Designing a nanobody against a head-tail adaptor protein

A surface that mixes exposed hydrocarbon with polar and charged groups poses two problems at once. A binder has to cover the nonpolar patches closely, and it has to offer new hydrogen-bond partners to the polar groups from which it strips water. Our target, a head-tail adaptor protein from Endozoicomonadaceae, presents such a surface across a helical segment and the neighboring strands. Nothing here has been tested at the bench: all structures and all changes in binding are computed predictions.

Target sequence: MNPGRLRHRITLQRFTKARNDFGEVIEEWEELGKCWAEVKPVNGKETFVAQQFVAQSTHEVWMRFRKDIKASDRVIDHHGNVLEIKTPIDIGGRGRQLKLLCRQVGF

Starting nanobody sequence: QVQLQESGGGLVQAGGSLRLSCAASGNIFNVKAMGWYRQAPGKEREFVAGILLDWTNYADSVKGRFTISRDNAKNTVYLQMNSLKPEDTAVYYCAAEDLLTNKLYWGQGTQVTVSS

Co-folded model of the target and the binder:
Amino acid sequence: MNPGRLRHRITLQRFTKARNDFGEVIEEWEELGKCWAEVKPVNGKETFVAQQFVAQSTHEVWMRFRKDIKASDRVIDHHGNVLEIKTPIDIGGRGRQLKLLCRQVGF
Amino acid sequence: QVQLQESGGGLVQAGGSLRLSCAASGNIFNVKAMGWYRQAPGKEREFVAGILLDWTNYADSVKGRFTISRDNAKNTVYLQMNSLKPEDTAVYYCAAEDLLTNKLYWGQGTQVTVSS
């Protein structure tokens, strides 16, 4: 991976349910952390993955590998858009880089 | 380079079944998305089914009748086609994508003919 391509600051979030001090169930998106990433729109005419999953995926997010990211976690991009993670993909093996196939909320 | 070899096409009566296979070889380490398109005479090629890791997708016209699966040990994707209709008649093409490069590879196609 070329580190110079990781120019966008993103926030990773996970949906949780918890009880507050009054016994009420609280549903919220908790921050997993921030990192540098490349956020790219998917060109459906030029990629098999984009064409097959257009209704599911609108963006690719490239970042350094980490193993804790799950499907249904989400990315808040550098513009504040919400990108739902459909699938995290280990690219190149040996824990080098992570490709996230994401759908922008409202698509 | 990635090479794709399709097999399993043929002639079948309406209501019948066929199983297509597509074996991938070459530099396939990052070929994690595979699937099937089809093209009937005089029509544009259309998506049929795809698989990315455990994620599958189907064209509306084949949902419930076709099932895509993958054997990673053999680097082979399968399309089980049940309840075949004459409108399923087409050349079926295997497609594969290298997810590092986003390059798309195609097979030569296998003919499926469904007679009424």

Residues are numbered sequentially along each chain, without an antibody numbering scheme. In the starting model, the binder's CDR1 lies against target D90, G92 and G93. CDR2 and the framework meet target F48, Q52 and F53 in the helical region, while CDR3 spans that region and the strands bearing target I89, I91 and K99. Each variant is made from the best design so far, called the parent, and is compared with it.

1. The binder substitutions N30G, M34R and L52H are made together, and the predicted binding outlook is negative. In the parent, N30 in CDR1 hydrogen-bonds to the backbone of target G92, M34 in CDR1 grazes target F48, and L52 in CDR2 packs against target F53. The variant has no reliable pose, so its contacts cannot be read. Glycine removes a polar side chain, and arginine and histidine bring polar groups near aromatic rings. Any of these could be costly, and the parent is retained.

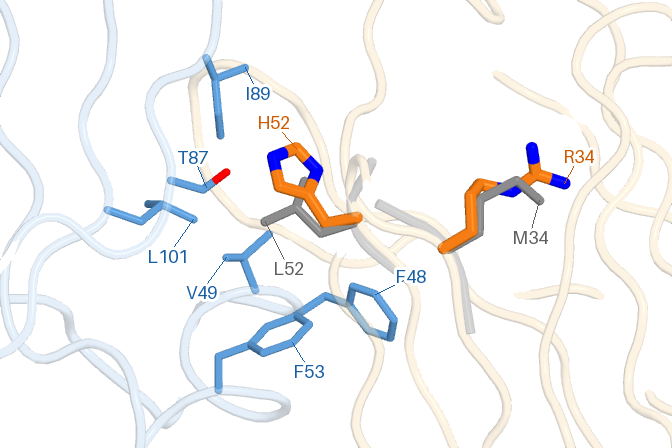
Binder L52H and M34R, laid onto the parent's pose near target F48, V49 and F53, with old side chains in gray, new ones in orange and target residues in blue. Each close-up shows one of several predicted models, with close polar atoms joined by dashes; the discussion ignores those that don't recur across predictions.

2. When L99I is modeled, the complex with the target is destabilized. Binder L99, in CDR3, packs against target V49 and I89, and its backbone hydrogen-bonds to target K99. With isoleucine, the model cannot place the binder with confidence. The two side chains are isomers, so the likely issue is shape: isoleucine branches at the beta carbon, which crowds the backbone and may disturb that hydrogen bond. Leucine stays.

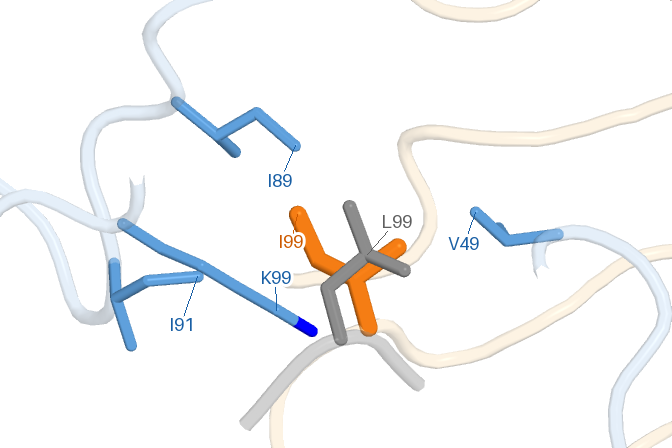
Binder L99I with target V49, I89, I91 and K99.

3. With N57L introduced, the predicted affinity holds about steady. Binder N57, in CDR2, hydrogen-bonds to the backbone of target Q52 and packs against target F53. Leucine gives up the hydrogen bond but lies against target Q52, F53 and Q56. Broader packing seems to repay the lost polar interaction, with no clear gain, and the parent keeps asparagine.

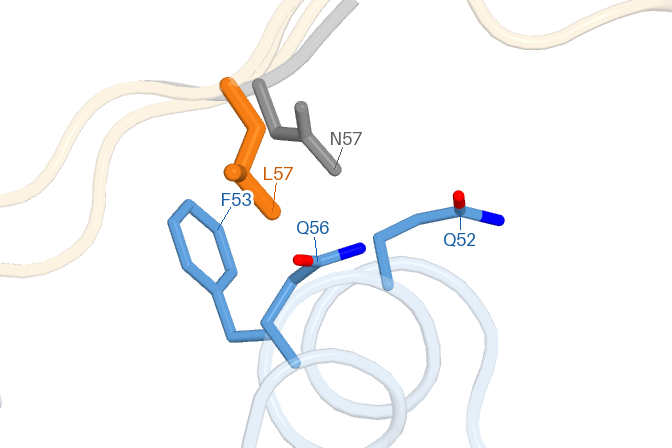
Binder N57L with target Q52, F53 and Q56.

4. The A95L variant is predicted to bind better than the parent. Binder position 95, at the base of CDR3, contacts target F48 both before and after, while binder L104 loses its own contact with that ring. Leucine offers an aromatic face much more nonpolar surface than alanine's methyl group does, and it probably fills space that was left open. A95L is carried forward.

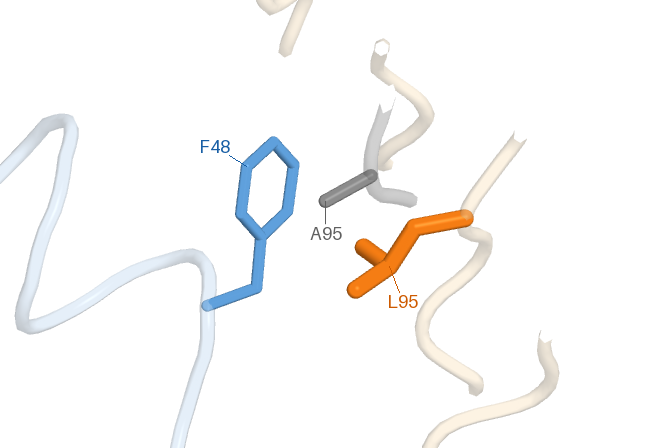
Binder A95L with target F48.

5. For L52S, the computed effect on binding is strongly unfavorable. In the current parent, binder L52 rests on target V49 and F53, and the serine variant yields no trustworthy complex. A short, hydroxyl-bearing side chain would probably leave a gap beside these two hydrophobic residues, neither of which has a side chain that can hydrogen-bond to it. The substitution is dropped.

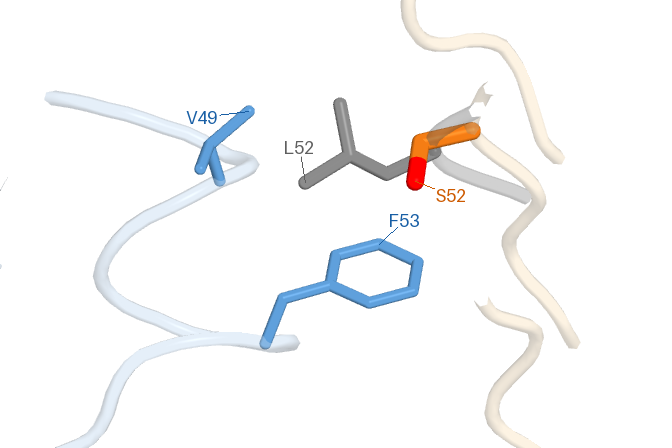
Binder L52S, laid onto the parent's pose beside target V49 and F53.

6. Should E97L be made, recognition of the target is expected to deteriorate. Binder E97, in CDR3, packs along target T47, F48 and V49 and hydrogen-bonds to the backbone of the latter two. The leucine variant does not settle into a credible pose. Leucine cannot make those side-chain hydrogen bonds, and its shorter, branched shape may be unable to reach packing that would compensate. The parent is unchanged.

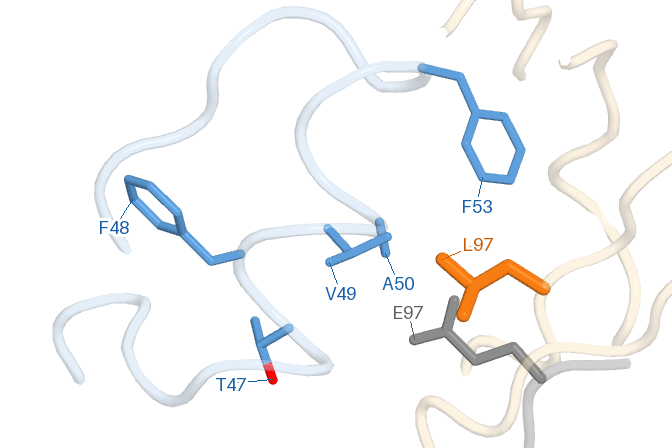
Binder E97L with target T47, F48, V49, A50 and F53.

7. For L99F, the predicted binding outlook is positive. In this parent, binder L99 packs against target I89 but no longer against V49. Phenylalanine touches both and preserves the backbone hydrogen bond to target K99. The ring appears to bridge helix and strand, and unlike isoleucine it carries its bulk away from the backbone. L99F joins A95L in the parent.

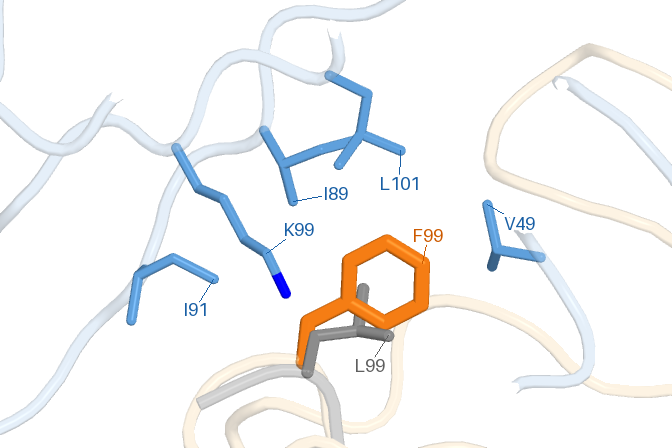
Binder L99F with target V49, I89, I91, K99 and L101.

8. When F29L, N30R and G50D are modeled together, the complex is severely destabilized. Binder F29 and N30, in CDR1, both lie against target G92, and N30 hydrogen-bonds to its backbone. Binder G50, in CDR2, only brushes target F48 and F53. No dependable pose emerges for the variant. Aspartate may force a charge into a tight nonpolar space, or the CDR1 substitutions may spoil the fit at G92, but their effects cannot be separated. None is kept.

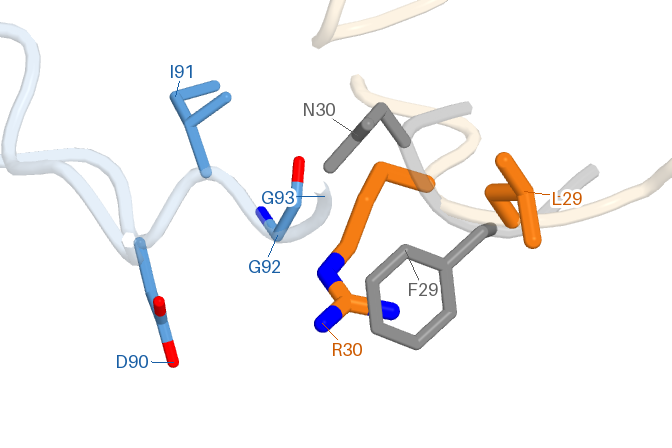
Binder N30R and F29L, laid onto the parent's pose near target D90, I91, G92 and G93.

9. With L52F introduced, the predicted affinity falls sharply. Binder L52 packs against target F53, whereas phenylalanine leaves the binder's placement uncertain. Since the small, polar serine also fares badly, this CDR2 position seems to need both nonpolar character and a particular size and shape. A rigid ring may simply not fit, and leucine remains.

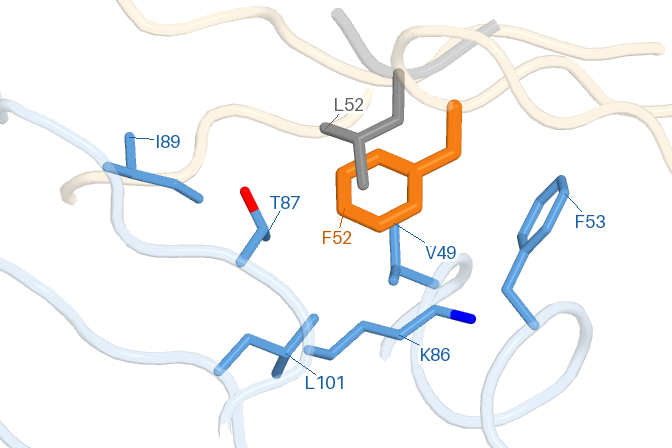
Binder L52F with target V49, F53, T87 and I89.

10. The L95Y variant is judged far worse than the parent in predicted binding. Binder L95 sits against target F48, and the tyrosine variant gives no convincing pose. The series of alanine, leucine and tyrosine suggests a space of limited volume: leucine fills it, while tyrosine may overfill it or bury a hydroxyl without a partner. The parent keeps L95.

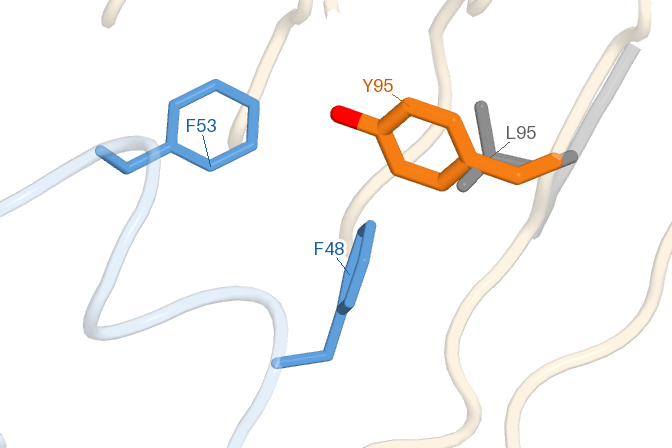
Binder L95Y with target F48 and F53.

11. The computed effect of L100W on binding is strongly unfavorable. Binder L100, in CDR3, packs against target W62 and I91. Tryptophan might seem a natural partner for these hydrophobic residues, yet the model finds no well-defined complex. Its broad, fused ring system may be hard to seat here with the rest of the parent as it stands. It is not adopted.

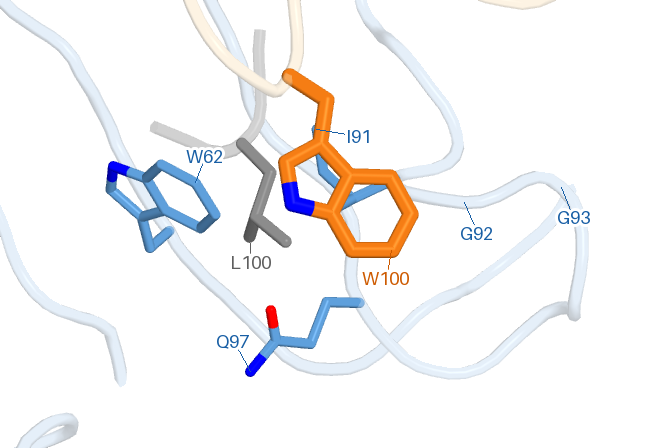
Binder L100W with target W62, I91, G92 and Q97.

12. If N57D is made, recognition of the target is predicted to weaken. Binder N57 hydrogen-bonds to the backbone of target Q52 and touches target F53. Aspartate still hydrogen-bonds to Q52 and packs against it, but the backbone bond and the F53 contact are gone, while binder L104 picks up target T47. Aspartate cannot donate a hydrogen bond as the amide does and is more costly to desolvate, and it lacks the nonpolar packing that seemed to compensate in N57L. Asparagine is retained.

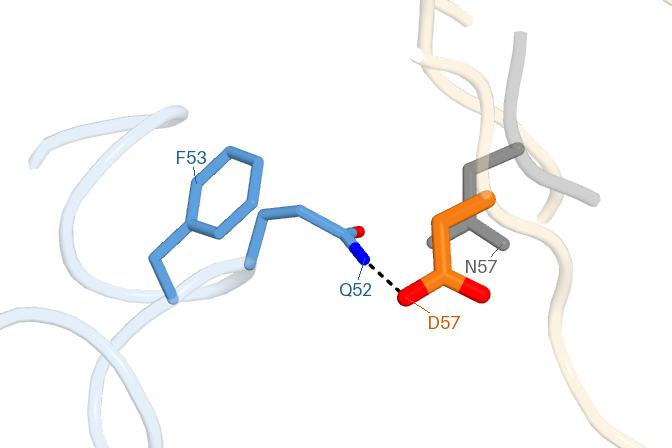
Binder N57D with target Q52 and F53.

13. F29I has a negative predicted outlook for binding. Both side chains at this CDR1 position pack against target G92, and elsewhere binder W55 loses its contact with target T87. A flat ring may cover a glycine backbone better than a branched chain does, but the contacts do not clearly explain the result. F29 stays.

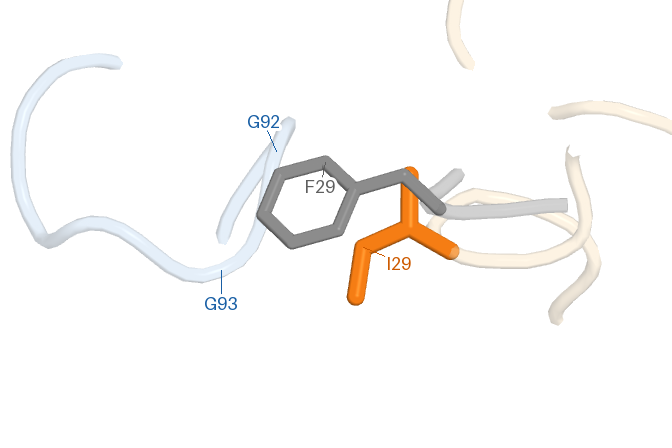
Binder F29I with target G92 and G93.

14. When W55R, E97M and L100Y are modeled together, the complex is stabilized. In CDR2, binder W55 packs against target F53 and T87, whereas R55 hydrogen-bonds to T87 and to the backbone of target K86. In CDR3, binder E97 hydrogen-bonds to the backbone of target F48 and V49, whereas M97 packs against target A50 and F53. Binder Y100 keeps leucine's partners, target W62 and I91. The pose also shifts: binder A33 and L95 gain target F53, and binder L104 gains target V49, while binder A33 and Y37 leave target F48 and Y37 loses its hydrogen bond to target Q52. Flexible methionine may reach where leucine could not, and tyrosine is narrower than tryptophan, but this variant cannot assign credit to any one substitution. All three are carried forward.

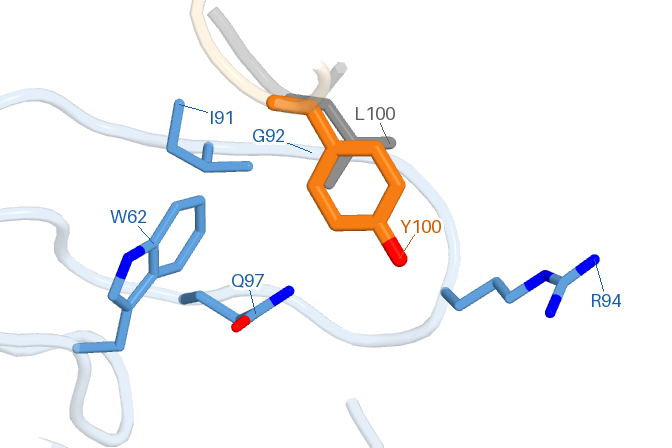
Binder L100Y with target W62, I91, G92, R94 and Q97.

15. With the reversion R55W introduced, the predicted affinity drops steeply. Binder R55 hydrogen-bonds to target T87 and the K86 backbone, while tryptophan makes only glancing contact with target F53, K86 and T87. A new contact between binder F99 and target L101 does not make up the difference. This variant isolates position 55 and shows that arginine matters alongside M97 and Y100, probably because its long side chain delivers hydrogen-bond donors to the strand. R55 is kept.

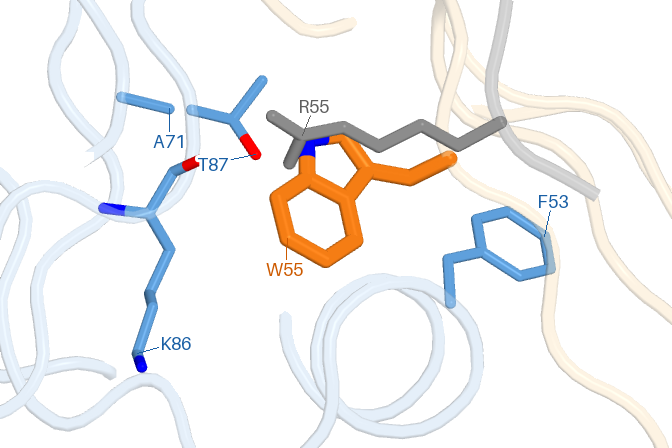
Binder R55W with target F53, K86 and T87.

16. The N57S variant is predicted to bind less well than the parent. Binder N57 hydrogen-bonds to the backbone of target Q52, a residue that serine hardly reaches. Serine is probably too short either to preserve that bond or to replace it with packing, as leucine did. The parent stands.

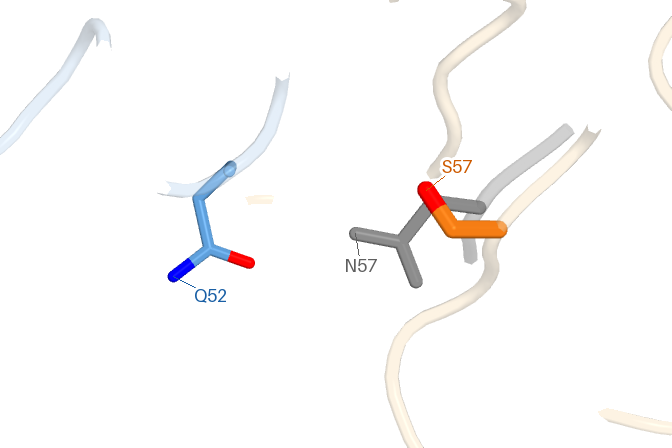
Binder N57S with target Q52.

The best design overall is variant 14, which carries W55R, A95L, E97M, L99F and L100Y. It is predicted to bind far better than the starting nanobody, although confidence in its modeled interface is only moderate.

Final nanobody sequence: QVQLQESGGGLVQAGGSLRLSCAASGNIFNVKAMGWYRQAPGKEREFVAGILLDRTNYADSVKGRFTISRDNAKNTVYLQMNSLKPEDTAVYYCLAMDFYTNKLYWGQGTQVTVSS

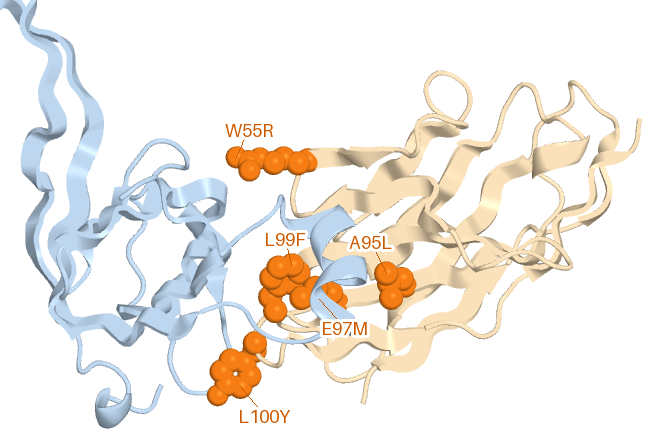
The whole final complex, with the target in pale blue, the binder in pale orange and the side chains that differ from the start as orange spheres.

Against this target, the predictions favor a closely fitted nonpolar center. Binder L95 and M97 cover target F53, binder L52 meets target V54, binder F99 bridges target V54 and I89, and binder Y100 lies against target W62 and I91. Leucine is the preferred side chain among those tried at 52 and 95, and phenylalanine at 99, while M97 and Y100 are supported only in combination with R55.

Around that center, the predictions favor polar side chains that reach their partners: arginine at binder 55 for target K86 and T87, and asparagine at binder 57 for the target Q52 backbone, although leucine did about as well there in the starting design. Binder N30, K32 and N102 add hydrogen bonds to target G92, D90, and E60 and K99 respectively, but none was tested alone. The binder substitutions to avoid, on these predictions, are serine or phenylalanine at 52, tyrosine at 95, leucine at 97, tryptophan at 100, isoleucine at 29 or 99, aspartate or serine at 57, and a return to tryptophan at 55.